Student: I'm looking at a surface patch where a helix runs into a loop crowded with arginines and lysines. A few acids sit among them, along with some glycines and a little exposed grease from methionine and phenylalanine. How does a binder grip something so charged and so uneven?

Tutor: It has to do several jobs at once: answer the charges, cover the greasy spots, and fit closely where glycine leaves no side chain to hold. Which proteins are these?

Student: The target is a low molecular weight protein-tyrosine-phosphatase from an uncultured Campylobacter species, and the binder is a nanobody. I number each chain sequentially, not by an antibody scheme.

Target sequence: MRLLFVCHGNICRSPMAQSVMQNLIDQSGLSARVSVDSAATHADEIGSSPYYETQRLLKEQKVPLVAHRAVQVTPADYERYDLILCMDDENMRSLGRIFRGKDMAKVKFLLEFEEGNFADCDTLN

Starting nanobody: QVQLQESGGGLVQAGGSLRLSCAASGRIDDDYTMGWFRQAPGTEREFVAAILWDYGSTYYADSVKGRFTISIDKAKNTVYLQMNSLKPEDTAVYYCAAGEGGIMKKYMKYWGQGTQVTVSS

Predicted structure:
């Protein structure tokens, strides 16, 4: 299973989710069956490392930071990943623009996946 | 601005089909999302389906996937919701909406008056 976490700039929320998920995958012995990446809907932070507060929070929680530089989602990513998890409604709409003409069923809100179907992503912002 | 008018609601037996239409007056901006929402008595208005006006990408609530299809006809300035395999749980007032910035209720700027869909068992 190939997972992609997406947020606006790929320096805060999606790299954090990537590091947390990678840690869970490693602790569960699932590394051969599940892979995780992250990317941005926008280009403004391409090449940046995760935001300092993201790195600090992961360290406090004793979660290893996955080495990562911000990249932007491309149209090819629709086929490259089995499940795409975004953080808010702006991300969802932006992914719809990038994946022009596609059925967005493989794109879900992160909370919807973790907390069932009550994912009103307004609570994440 | 944009005015939205729904039509096509009615009474149908479970397992049946209906096609809702939403005619828009005024210009639909290329950045707009067009959507369908529904509200049953005693519940909040919930997301059903959306389509990006210019990009054509589609979104569906889990409860309607595989049964409902959203589409547009840009020449007629109209959005459709084809509803197949209808269930009593689909009974609600269906609203057409348009907005930008997202696909969910809080981003919808324009709303239609609603059309009643009643699915009998």
């Amino acid at each position: 299973m190939r997972l992609l976490f997406v947020c606006h700039g790929n320096i805060c929320r999606s790299p954090m989710a990537q590091s947390v998920m990678q840690n869970l995958i490693d602790q569960s012995g699932l590394s051969a069956r599940v892979s995780v990446d992250s990317a941005a809907t926008h280009a403004d932070e391409i090449g940046s490392s995760p935001y300092y507060e993201t790195q600090r929070l992961l360290k406090e929680q004793k979660v290893p930071l996955v080495a990562h530089r911000a990249v932007q989602v491309t149209p090819a990513d629709y086929e490259r990943y089995d499940l795409i998890l975004c953080m808010d409604d702006e991300n969802m709409r932006s992914l719809g623009r990038i994946f022009r003409g596609k059925d967005m069923a493989k794109v879900k809100f992160l909370l919807e996946f973790e907390e069932g179907n009550f994912a009103d992503c307004d609570t994440l912002n | 601005q944009v005015q939205l008018q729904e039509s096509g609601g009615g009474l149908v037996q479970a397992g049946g089909s209906l096609r809702l239409s939403c005619a828009a007056s005024g210009r639909i901006d290329d950045d707009y999302t067009m959507g369908w929402f529904r509200q049953a008595p005693g519940t909040e208005r919930e997301f059903v389906a959306a389509i990006l006006w210019d990009y054509g990408s589609t979104y569906y609530a889990d409860s309607v996937k595989g049964r409902f299809t959203i589409s547009i006809d840009k020449a007629k300035n109209t959005v459709y919701l084809q509803m197949n395999s209808l269930k009593p749980e689909d009974t609600a007032v269906y609203y057409c909406a348009a907005g930008e910035g997202g696909i969910m209720k809080k981003y919808m700027k324009y709303w239609g008056q609603g059309t009643q869909v009643t699915v009998s068992s």

Tutor: Keep in mind that the structures and effects we discuss are all computed: each effect is a model's score for a predicted interface, and no experiment has confirmed any of them. In the starting model, the nanobody's CDR2 lies along target residues Gly96 to Met104, while CDR3 meets Asp89 and Met92.

Student: Let's begin in CDR2, with asparagine in place of Ser57. Is that mutant predicted to be a stronger or weaker binder than the working design?

Tutor: Ser57's side chain hydrogen-bonds to the backbone of target Gly96, Phe99 and Gly101, and it also packs against Gly96 and Met104. The mutant is predicted to be weaker, so serine stays. The model finds no reliable placement for the asparagine. It is also polar, so its larger size is the likelier problem.

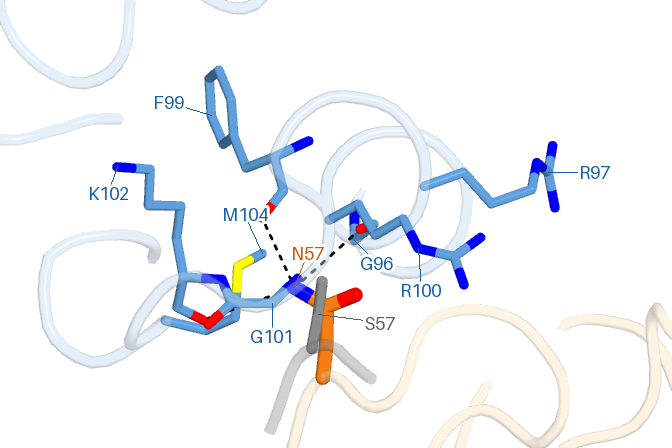
Asparagine in place of the nanobody's Ser57, with the old side chain gray, the new one orange, and target residues including Gly96, Phe99, Gly101 and Met104 blue. Throughout, dashed lines are the polar contacts of just the one model drawn; a bond that most other predictions lack is treated as absent in the text.

Student: Now CDR3. I'm worried that valine in place of the nanobody's Gly101 might wreck binding. Should I be?

Tutor: That glycine makes only slight contact with target Asp89, Glu90 and Arg93. No, the substitution is predicted to improve binding, and valine is carried forward. Valine itself only grazes Arg93. Nearby, Glu100's backbone gains a hydrogen bond to Arg93, Thr33 loses its own, and Lys65 no longer crowds the target's Lys108. Easing that repulsion may help, but the contacts explain the gain only in part.

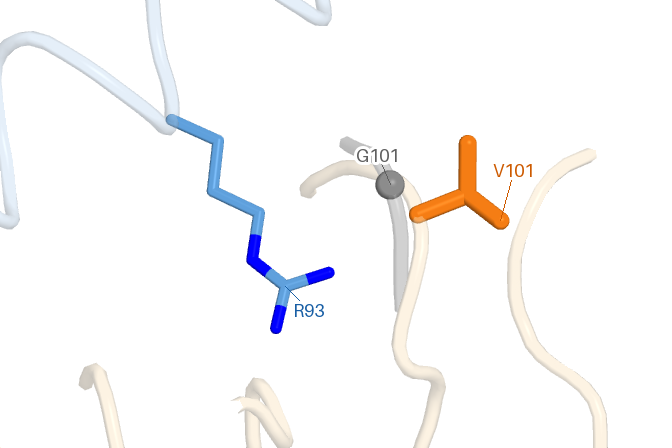
Valine in place of the nanobody's Gly101, beside target Arg93.

Student: Next is glycine in place of Tyr55. Would you be so kind as to tell me whether this mutant is predicted to bind more tightly or more loosely than the working design?

Tutor: Tyr55 lays its side chain against target Arg97 and Arg100, and its backbone pairs with the backbone of Gly101. Much more loosely, by the prediction, so tyrosine remains. No trustworthy pose emerges for the mutant. Glycine has no side chain to cover the two arginines, which probably accounts for much of the loss.

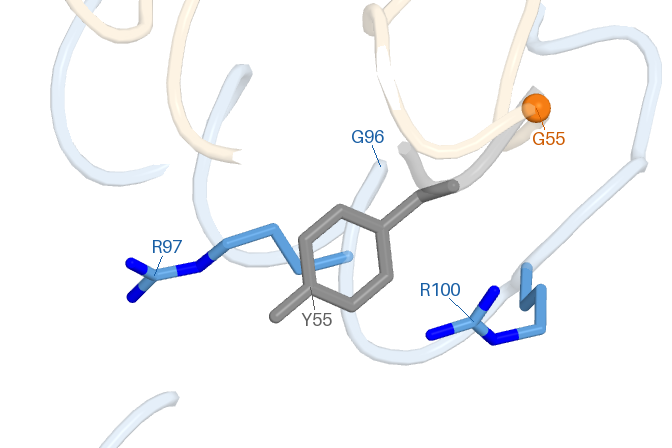
Glycine in place of the nanobody's Tyr55, laid onto the earlier design's pose, near target Gly96, Arg97 and Arg100.

Student: Sort tyrosine in place of Leu52 into one of three predicted bins: stronger binder, weaker binder, or no change.

Tutor: Leu52 packs against target Gly96 and Arg97. Weaker binder, and the predicted drop is large, so leucine is kept. The model can't place the new side chain with confidence, so there are no contacts to explain the result, and I'd leave the cause open.

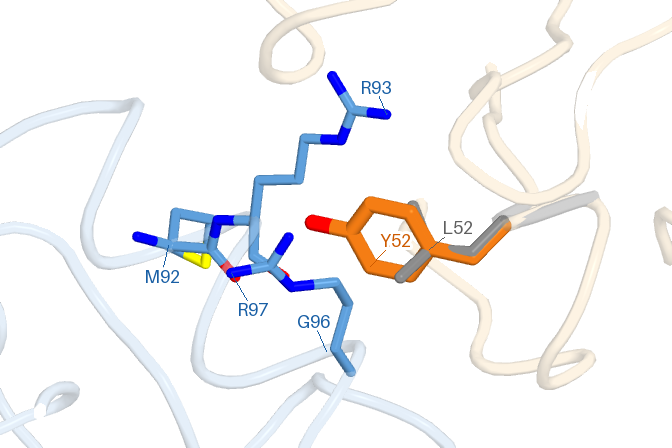
Tyrosine in place of the nanobody's Leu52, laid onto the earlier design's pose, near target Met92, Arg93, Gly96 and Arg97.

Student: Same position, then: would tryptophan in place of Leu52 be a predicted gain or loss for binding to the target?

Tutor: The leucine being replaced is the one resting on Gly96 and Arg97. A gain, and a large one in the prediction, so tryptophan joins the working design. Its side chain packs against target Met92, Arg93, Gly96 and Met104 and hydrogen-bonds to Arg93's backbone. Around it, Asp31 forms a salt bridge with Arg93, Tyr59's side chain now bonds to the backbone of Val107 instead of Met92, and Val101 packs on Asp89. Asp54 gives up its contacts with Arg100. The broad, mostly nonpolar ring system plausibly covers more surface than leucine could.

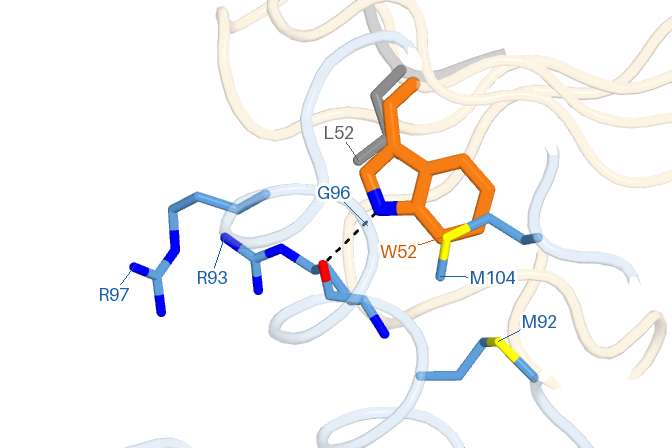
Tryptophan in place of the nanobody's Leu52, among target Met92, Arg93, Gly96, Arg97 and Met104.

Student: Back to CDR3, with asparagine in place of the nanobody's Met104. Is the mutant predicted to be a stronger or weaker binder than the working design?

Tutor: The nanobody's Met104 packs against target Asp89 and Phe109, and its backbone hydrogen-bonds to Asp89. The mutant is expected to be far weaker, and methionine stays. No dependable pose is found. Asparagine is polar and a poor partner for Phe109, which may be what hurts.

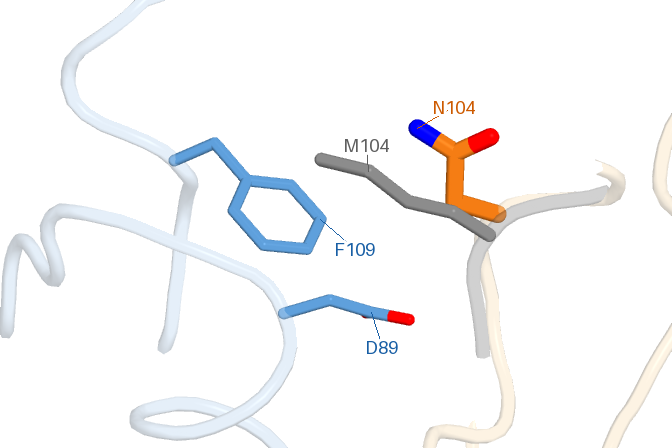
Asparagine in place of the nanobody's Met104, laid onto the earlier design's pose, near target Asp89 and Phe109.

Student: I'm worried that alanine in place of Tyr59 might wreck binding. Should I be?

Tutor: Tyr59 packs on target Met92 and Met104, and its side chain hydrogen-bonds to the backbone of Val107. Yes, binding is predicted to worsen greatly, so the tyrosine is retained. The mutant's contacts can't be read reliably, but alanine has neither the ring nor the hydroxyl for those jobs.

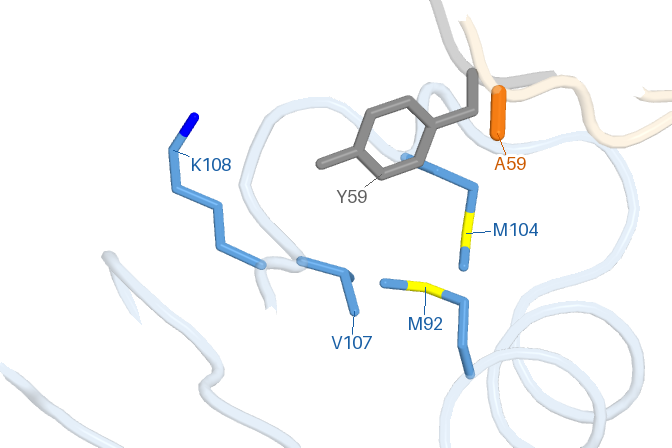
Alanine in place of the nanobody's Tyr59, near target Met92, Met104, Val107 and Lys108.

Student: Histidine in place of Tyr59 at least keeps a ring. Would you kindly tell me whether the model expects tighter or looser binding than in the working design?

Tutor: It has the same two methionines and the Val107 backbone to satisfy. Far looser, the model predicts, and tyrosine holds its place. Again there is no pose to trust. Histidine is aromatic but smaller and more polar, so it probably suits the methionines less well.

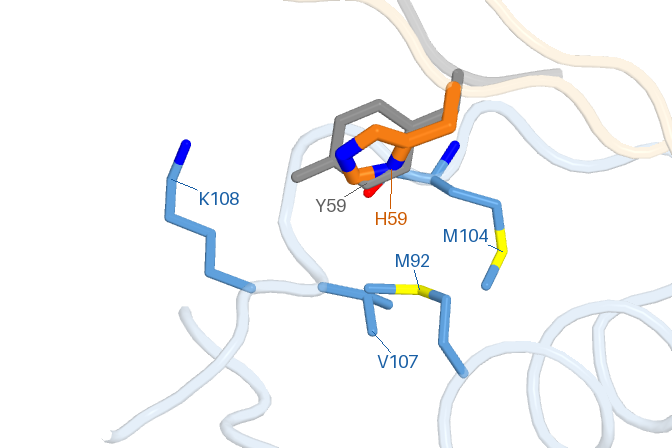
Histidine in place of the nanobody's Tyr59, near target Met92, Met104, Val107 and Lys108.

Student: Sort asparagine in place of Thr58: predicted stronger, weaker, or no change?

Tutor: Thr58 pairs backbone to backbone with target Lys102 and Met104. Weaker, by a wide predicted margin, so threonine stays. Yet the mutant keeps both of those backbone pairings, so the listed contacts don't explain the loss.

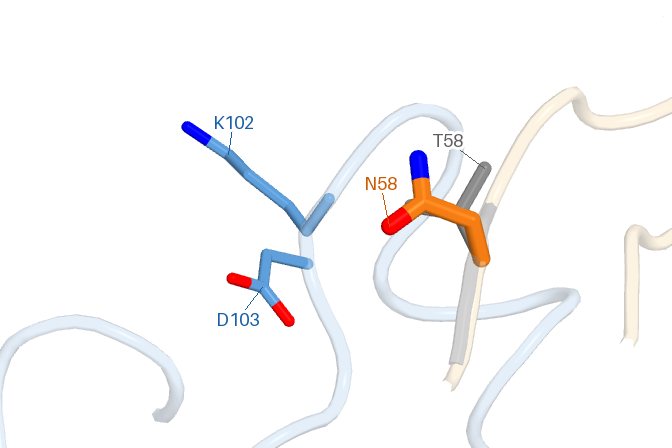
Asparagine in place of the nanobody's Thr58, near target Lys102 and Asp103.

Student: Would arginine in place of Ser57 be a predicted gain or a loss?

Tutor: Ser57 still makes its hydrogen bonds to the backbone of Gly96, Phe99 and Gly101, and still packs on Gly96 and Met104. A loss, and a large one as modelled; serine is kept. The arginine has no confident placement. It is much bigger than serine, and it brings positive charge to a patch already rich in it.

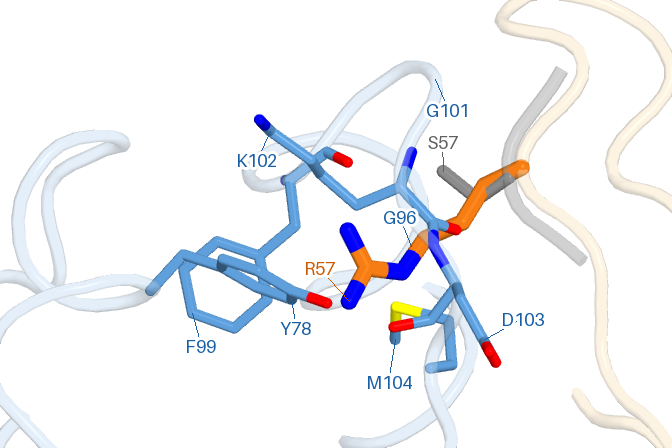
Arginine in place of the nanobody's Ser57, laid onto the earlier design's pose, near target residues including Gly96, Phe99, Gly101 and Met104.

Student: And proline in place of Tyr59: is it predicted to be stronger or weaker than the working design?

Tutor: At stake are the packing on Met92 and Met104 and the bond to Val107's backbone. Much weaker, according to the prediction, so the working design is unchanged. The model offers no reliable pose. Like alanine, proline lacks the aromatic ring and the hydroxyl.

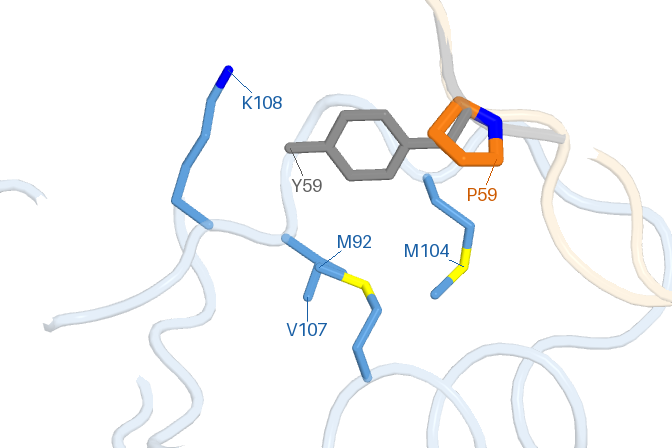
Proline in place of the nanobody's Tyr59, laid onto the earlier design's pose, near target Met92, Met104, Val107 and Lys108.

Student: I'm worried about leucine in place of Ser57. Should I be?

Tutor: Serine's side chain is bonded to three backbone positions there: Gly96, Phe99 and Gly101. Yes, a severe loss of binding is predicted, and serine remains. No new contacts can be read with confidence. Leucine can't hydrogen-bond through its side chain, and it is bulkier, as asparagine and arginine were.

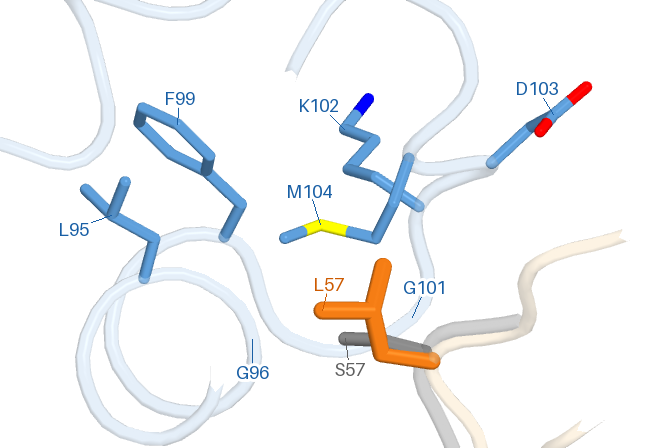
Leucine in place of the nanobody's Ser57, laid onto the earlier design's pose, near target residues including Gly96, Phe99, Gly101 and Met104.

Student: What about serine in place of Tyr55? Is that mutant predicted to hold the target more tightly or more loosely?

Tutor: Tyr55 covers Arg97 and Arg100 and pairs with Gly101's backbone. Far more loosely, in the model's estimate, so tyrosine stays. Serine keeps those contacts and adds a side-chain hydrogen bond to Gly96's backbone, while Asp54 regains Arg100. Elsewhere, Tyr59 loses Val107, and Val101 and Gly102 lose Asp89. Serine's small side chain probably covers the arginines less fully.

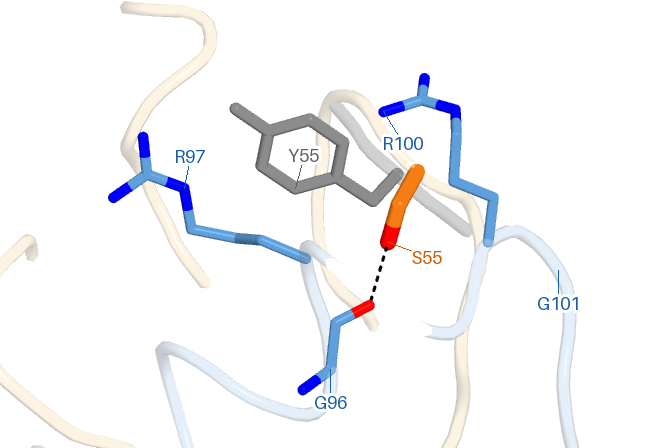
Serine in place of the nanobody's Tyr55, near target Gly96, Arg97, Arg100 and Gly101.

Student: Sort histidine in place of the nanobody's Gly102: predicted stronger, weaker, or no change?

Tutor: Gly102's backbone hydrogen-bonds to target Asp89. Weaker, with a large predicted drop, so glycine is kept. The mutant has no well-defined pose. A bulky ring where there was no side chain may simply not fit.

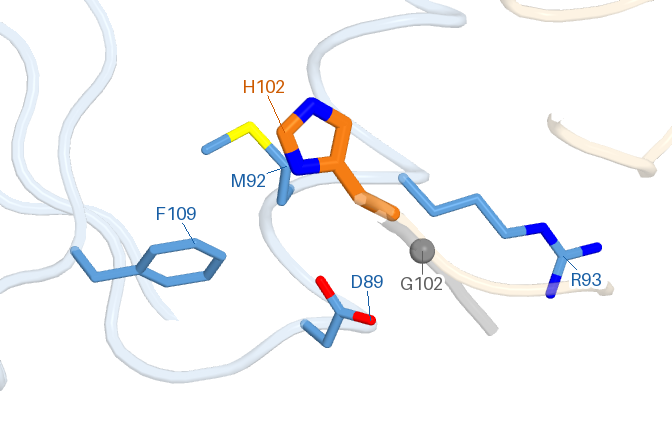
Histidine in place of the nanobody's Gly102, laid onto the earlier design's pose, near target Asp89, Met92, Arg93 and Phe109.

Student: Would serine in place of Thr58 be a predicted gain or a loss?

Tutor: This is the residue whose backbone pairs with Lys102 and Met104. A loss, again predicted to be large, and threonine stays. The model gives no confident contacts for serine. Both serine and asparagine lack threonine's methyl group, which may matter, though that is a tentative reading.

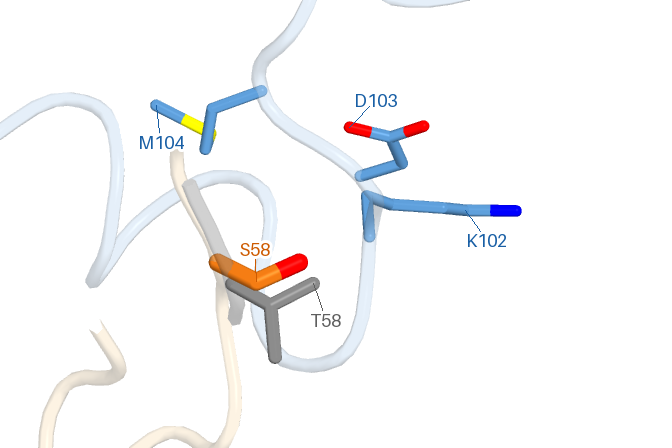
Serine in place of the nanobody's Thr58, near target Lys102, Asp103 and Met104.

Student: So where does that leave the working design?

Tutor: The best design carries valine at 101 and tryptophan at 52. Its predicted binding is far better than the start's, with moderate confidence in the modelled interface.

Final nanobody: QVQLQESGGGLVQAGGSLRLSCAASGRIDDDYTMGWFRQAPGTEREFVAAIWWDYGSTYYADSVKGRFTISIDKAKNTVYLQMNSLKPEDTAVYYCAAGEVGIMKKYMKYWGQGTQVTVSS

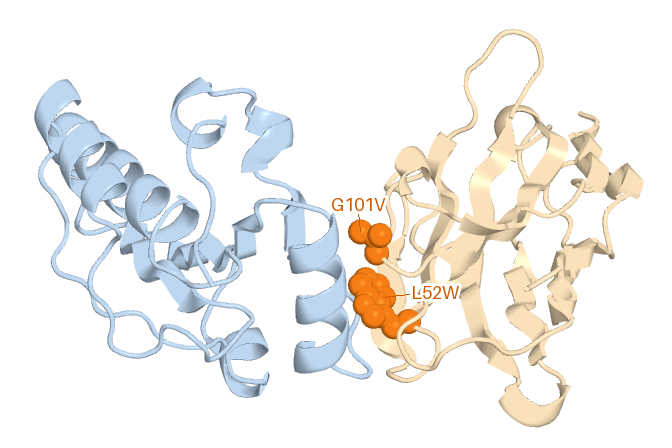
The whole final complex, with the target pale blue, the nanobody pale orange, and the side chains that differ from the start shown as orange spheres.

Student: What does this target want from a binder, then?

Tutor: The predictions favor a CDR2 that fits closely. Position 52 favors tryptophan over leucine, but tyrosine fares badly there, so "any large aromatic" is the wrong lesson. Position 55 wants tyrosine's broad side chain over Arg97 and Arg100. Position 59 also wants tyrosine, for the methionines and the Val107 backbone; histidine's ring is no substitute. Position 57 wants something small that can hydrogen-bond, so avoid bulk there. Position 58 favors threonine, for reasons the contacts leave unclear.

In CDR3, the predictions favor valine at 101, glycine at 102 and greasy methionine at 104, so avoid bulk at 102 and a polar swap at 104. Asp31, Lys65, Ile103 and Tyr107 also touch the target in the final model, but none of them was varied, so their importance remains open.